Designing a minibinder for pyridoxamine 5'-phosphate oxidase

The target is pyridoxamine 5'-phosphate oxidase from Euzebya.

Target sequence: MTLATVDREGRPAARTVLLRRIKNGRLYFYTSYGSRKARHLDDNANVALLFRWANPARQVEVLGSAVRATAAESDAYFASRPRGSQLGAHASPQSAPIESRRVLDERLAEIEAMVGTGEVPRPEGWGGYVVTPRRFEFWQGRDDRLHDRFVYEFERGAWRISRLAP

Starting binder sequence: MDEQKELAIEFFKDFLKDEDFKDPEDLAQLFLLIMLINDDKEFYEELISIVKEKSSKELAKNFKEFLKKKFPDVFKEFLEEFFDN

All structures and binding effects described here are predicted by computer, and none is an experimental finding.

What do A8->I, F11->I, L33->I and V74->M do to the starting binder? A8 grazes the target's Y152, F11 lies against its R58, F138, W139, Q140 and F150, L33 meets F51 and V60, and V74 meets I22. The step ranks far worse and is dropped. No reliable bound structure emerges, so the cause is unclear, though beta-branched isoleucines may fit these helical sites poorly.

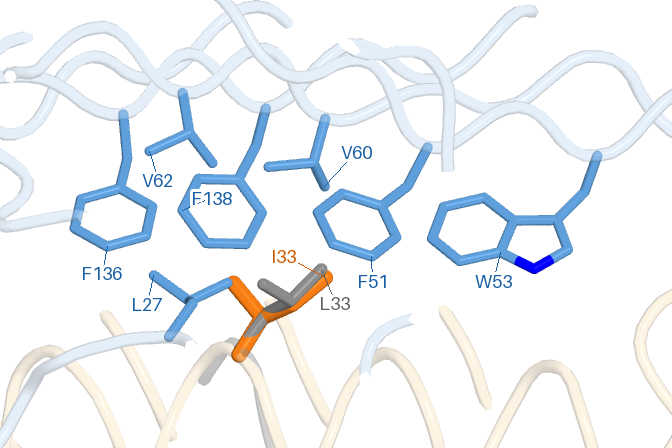
L33->I is shown near target F51, V60 and F136, with the old side chain gray, the new one orange and target residues blue. The close-ups each come from a single predicted structure, whose polar contacts are dashed; the text follows the consensus of the predictions, so the two can differ.

How do F21->Y, L33->F, D73->S and V74->T fare? The binder's F21 rests on target P56, and D73 forms a salt bridge with target R21, while L33 and V74 sit as before. A large drop in affinity is expected, and the start remains the running best. The binding mode becomes uncertain. A crowded position 33 or the missing negative charge could contribute.

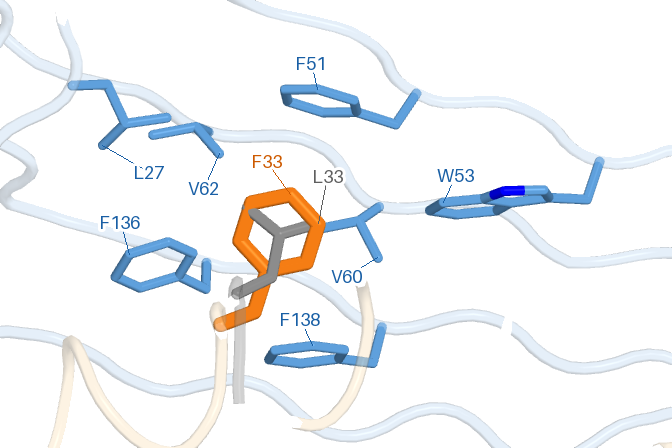
L33->F is shown with target F51, W53, V60 and F138.

What if L33->F comes with D14->N and L36->N? Binder D14 has a backbone hydrogen bond to target R58 and a salt bridge with R142, and binder L36 nestles among target I22, G25, L27 and F136. This set is predicted to be very harmful and is discarded. There is no dependable complex to inspect, but polar asparagine seems an awkward match for the greasy surroundings of position 36.

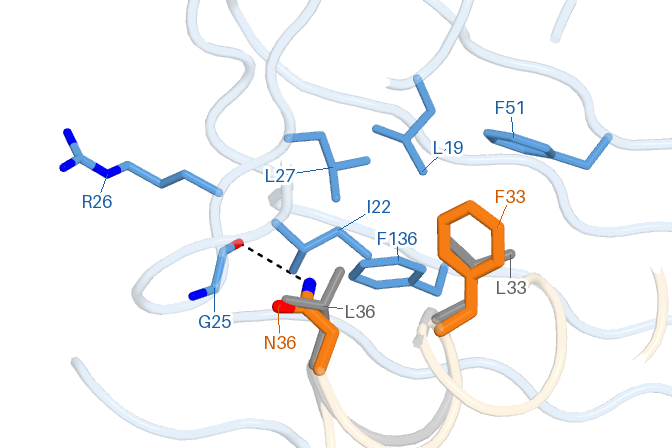
L33->F and L36->N are shown near target I22, L27, F51 and F136.

What comes of D14->F, F21->V, I37->F and F71->I? Besides the contacts of D14 and F21, these swaps involve I37, against target F136 and Y152, and F71, along target L19, R20 and R21. The variant ranks far below the start and is not kept. It cannot be placed with confidence, so a lost salt bridge at 14 and excess bulk at 37 are only possible causes.

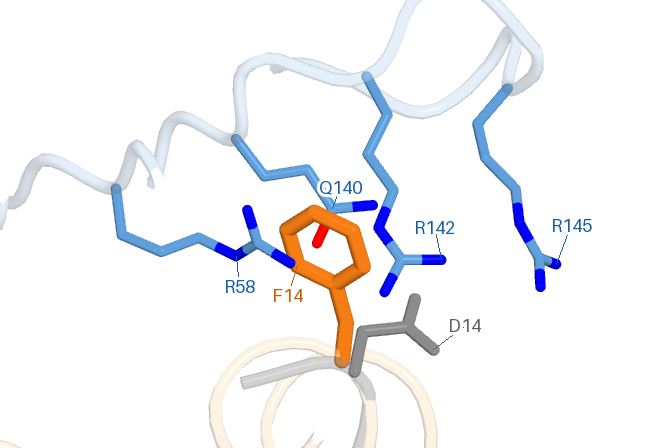
D14->F is shown near target R58, Q140 and R142, with the variant laid onto the earlier design's pose.

What about Q4->Y, F15->I, D18->Y and L33->Y? Binder Q4 leans on target Y152 and makes a backbone hydrogen bond to it. F15 touches the target's W53, P56 and R58, D18 its P56, and L33 its F51 and V60. Affinity is expected to fall sharply, so the start stands. Again no trustworthy arrangement appears. Every replacement of L33 has accompanied a large loss, suggesting a close fit for leucine, although none was tested alone.

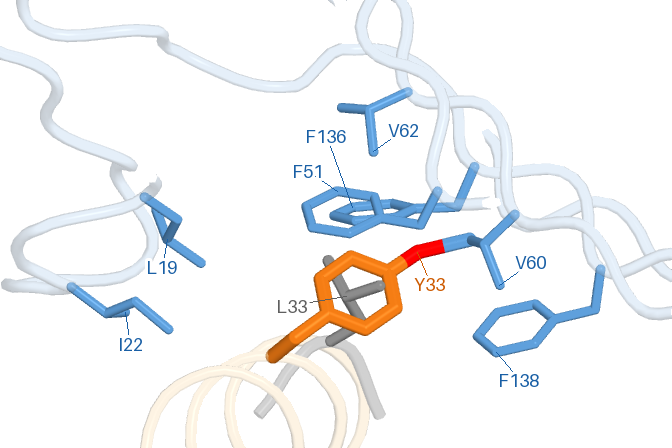
L33->Y is shown with target F51, V60, F136 and F138.

How does the binder respond to I9->L, F21->N and I37->V? I9 has no steady contact with the target, F21 rests on its P56, and I37 on its F136 and Y152. The step is expected to enhance affinity and becomes the running best. L9 stays out of contact and N21 only brushes target N55, but V37 adds target F138 and W159 to its neighbors. Binder L36 gains a backbone hydrogen bond to target W159, L33 reaches target W53, and D14 pairs with target R58. The smaller valine may let the second helix settle closer, though the swaps share the credit.

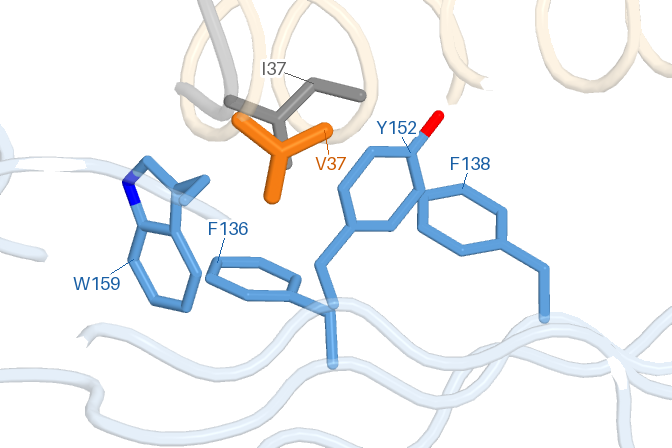
I37->V is shown among target F136, F138, Y152 and W159.

What happens on adding Q4->S, L7->P, L36->I and D73->E? Q4 lies against target Y152, L7 against target F150 and I161, and L36 among target I22, G25, L27 and F136, while D73 pairs with target R21. The result ranks better, and all these swaps are carried forward as the running best. S4 retains the backbone hydrogen bond, and P7 and I36 keep their predecessors' partners. E73 pairs with both R21 and K23 of the target, so its longer reach may help. Elsewhere, binder Q29 meets target F51, L33 trades target W53 for F136, and F15 leaves target P56.

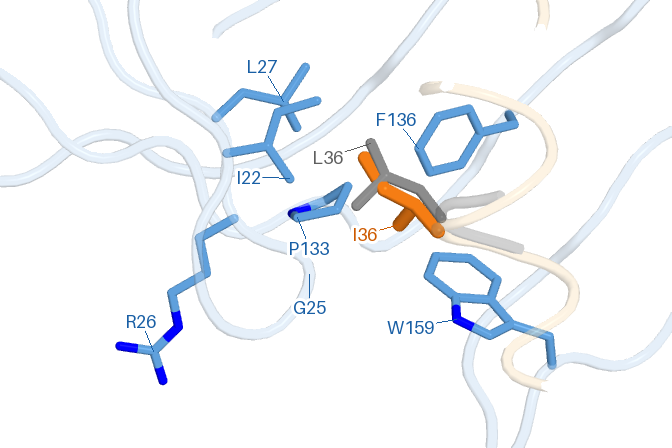
L36->I is shown beside target I22, L27, F136 and W159.

Do E10->K, D20->K and N62->D matter? Binder E10 and N62 make no lasting target contact, and D20 skims target N55 and P56. The swaps are predicted to be harmless but bring no gain, and are left behind. K10 forms a salt bridge with target D148 while sitting near the positive R142, effects that may cancel. K20 rests on target N55, and D62 remains out of contact.

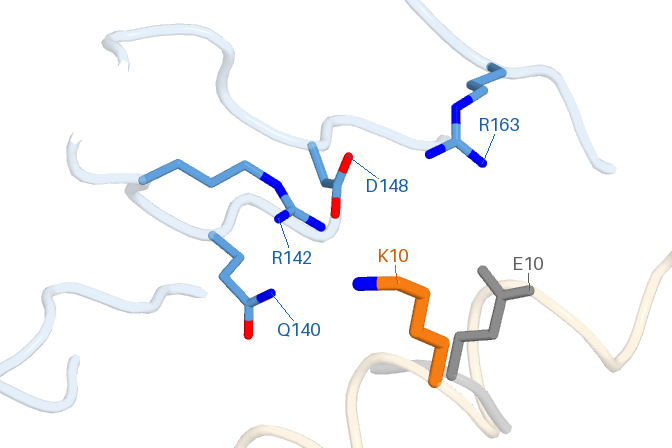
E10->K is shown near target R142 and D148.

Where do D14->E, D26->N, L32->M and F71->Q lead? In the running best, D14 hydrogen-bonds to target Q140, D26 rests on and hydrogen-bonds to target W53, L32 touches target I22, and F71 covers target L19 and R21. The variant ranks worse and is set aside. E14 pairs with target R142 and M32 still meets I22, but N26 loses the hydrogen bond. Q71 bonds to the backbone of target I22 and gives up L19, while binder E73 loses target K23 and V74 loses I22. The new polar contacts may not repay this loosening around the binder's last helix.

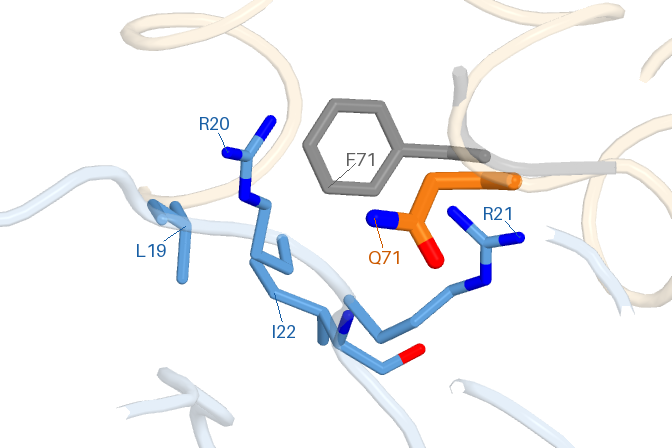
F71->Q is shown alongside target L19, R21 and I22.

What is the effect of P7->A, D14->N, Q29->E and E46->K? P7 touches the target's F150 and I161, D14 its Q140 and Q29 its F51, while E46 has no steady partner. The ranking hardly moves, and the running best is unchanged. A7 keeps only F150, but binder E3 picks up I161. N14 makes a backbone hydrogen bond to target R58, E29 adds a hydrogen bond to target W53, and K46 stays clear. Binder E73 loses target K23. Gains and losses may balance, and D14->N by itself looks an unlikely cause of the earlier steep drop.

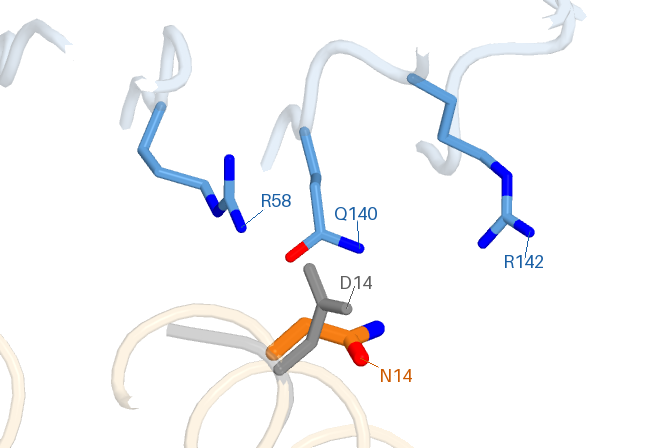
D14->N is shown with target R58, Q140 and R142.

How do F11->Y, D18->E and L30->E turn out? F11 occupies the target patch around R58, F138 and F150, D18 now has no steady contact, and L30 lies on target W53 and F138. These swaps are expected to reduce affinity and are not adopted. Y11 loses target W139, and E18 finds no partner. E30 gains a salt bridge with target R58 but leaves F138, while binder F15 slips off target W53 and Q29 off F51. Added polarity probably suits this aromatic surface poorly.

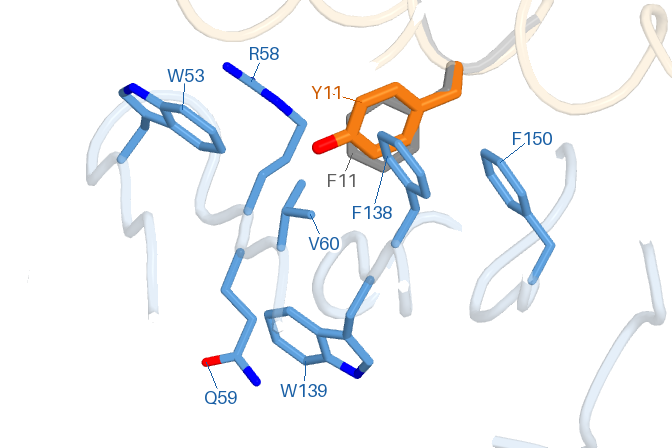
F11->Y is shown among target R58, F138, W139 and F150.

What follows from F12->L, N38->V and K76->E? Of these binder residues, only N38 steadily touches the target, through a hydrogen bond to Y152. Predicted affinity is about the same, so the running best stays. None of the new side chains makes a lasting contact, and binder D14 gains a backbone hydrogen bond to target R58. The bond from N38 seems dispensable in this combination.

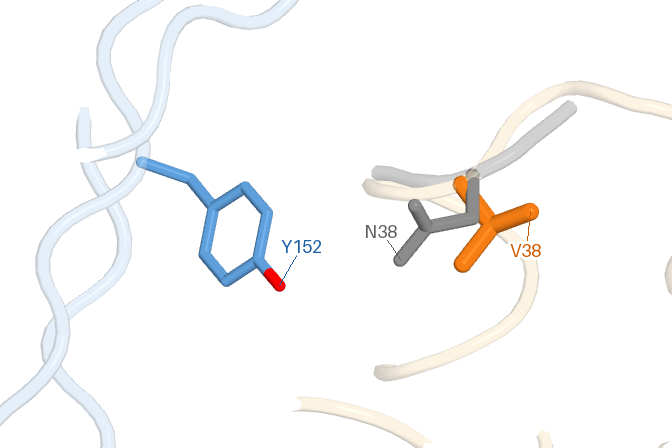
N38->V is shown near target Y152.

And what of E10->D, Q29->F, N38->Y and F71->Y? E10 has no steady partner, Q29 touches target F51, N38 bonds to target Y152, and F71 covers target L19 and R21. The step ranks far worse and is discarded. D10 remains free, F29 shifts to target L19, Y38 rests on and bonds to Y152, and Y71 adds a hydrogen bond to the backbone of L19. However, binder F11 loses target F150, V37 loses F138 and E73 loses K23. The added bulk may pry the binder away from its central contacts.

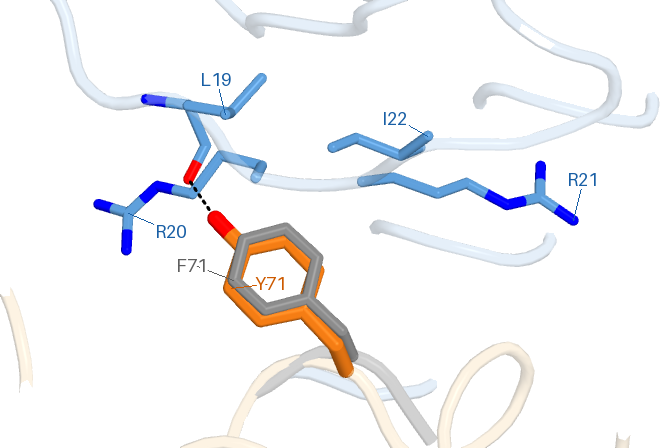
F71->Y is shown beside target L19, R20 and R21.

What if F71->Y is joined instead by F11->L and K22->H? F11 spans target R58, F138, W139, Q140 and F150, binder K22 brushes target N55 and P56, and F71 sits as before. The combination is predicted to be harmful and is dropped. Y71 again bonds to the backbone of target L19, and H22 has no steady contact. L11 holds only F138 and Q140, while binder F15 loses target W53 and Q29 loses F51. Leucine probably cannot cover the patch as a flat ring does.

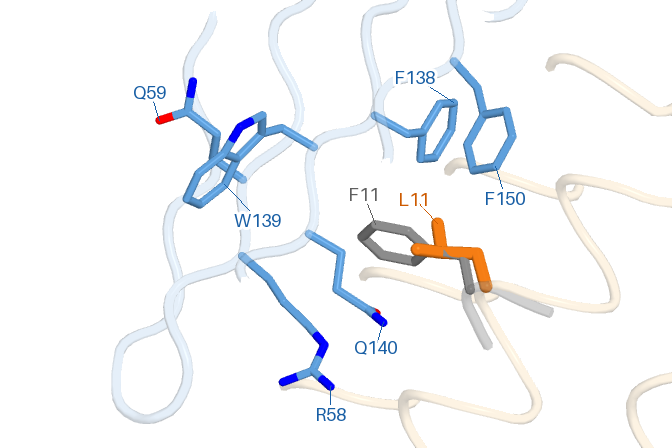
F11->L is shown with target R58, F138, Q140 and F150.

How do P7->H, F11->L, F15->Y and V37->T compare? P7 meets target F150 and I161, F11 its broad patch, F15 target W53 and R58, and V37 target F136, F138, Y152 and W159. The variant ranks worse than the running best and is not kept. H7 adds target F138 and a hydrogen bond to Y152, but L11 again holds only F138 and Q140. Y15 moves to target P56, T37 loses F138 and W159, and binder I34 also leaves F138. Thinner hydrophobic contact likely outweighs what histidine adds.

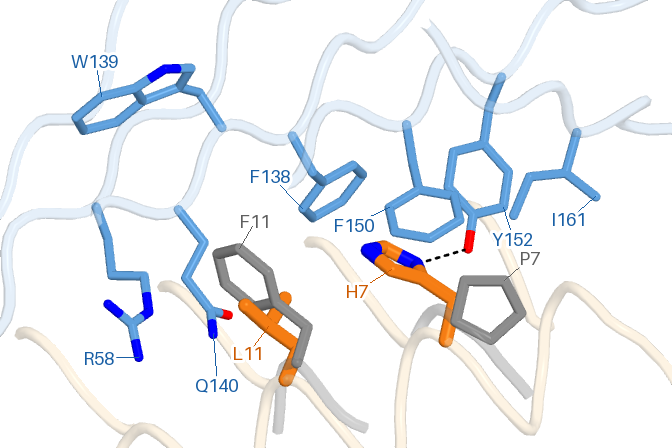
F11->L and P7->H are shown near target F138, F150, Y152 and I161.

The overall best design carries Q4->S, L7->P, I9->L, F21->N, L36->I, I37->V and D73->E. It ranks better than the start, and its interface is predicted with confidence.

Final binder sequence: MDESKEPALEFFKDFLKDEDNKDPEDLAQLFLLIMIVNDDKEFYEELISIVKEKSSKELAKNFKEFLKKKFPEVFKEFLEEFFDN

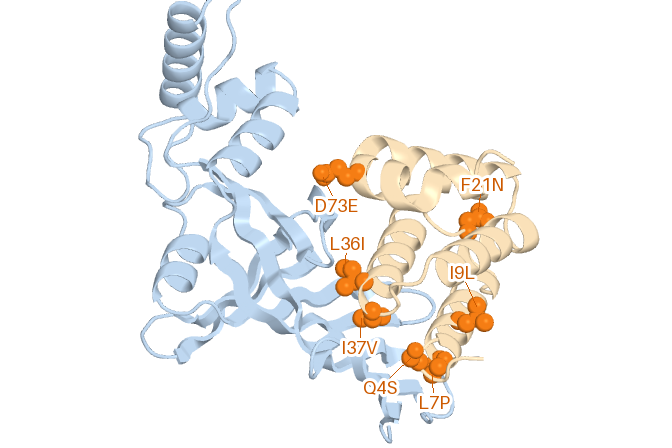
The whole final complex is shown with the target pale blue, the binder pale orange and side chains that differ from the start as orange spheres.

What, then, does this target want from a binder? The predictions favor hydrophobic side chains that closely fit its strands. On the binder's first helix, that means phenylalanine at 11 against target F138, W139 and F150, and at 15 against W53 and R58. On the second helix, it means leucine at 30 and 33, isoleucine or leucine at 36 and compact valine at 37, together covering target I22, L27, F51, W53, V60, F136, F138 and Y152. At the edge, they favor phenylalanine at binder 71 over target L19, and glutamate at 73 beside target R21 and K23.

Binder positions 7, 14 and 38 appear to tolerate some change. The predictions argue against replacing F11 or F71, putting a ring at 33 or 37, making 30, 36 or 37 polar, and trading hydrophobic contact for an extra hydrogen bond or salt bridge. Because the swaps always came in groups, each of these preferences is an inference.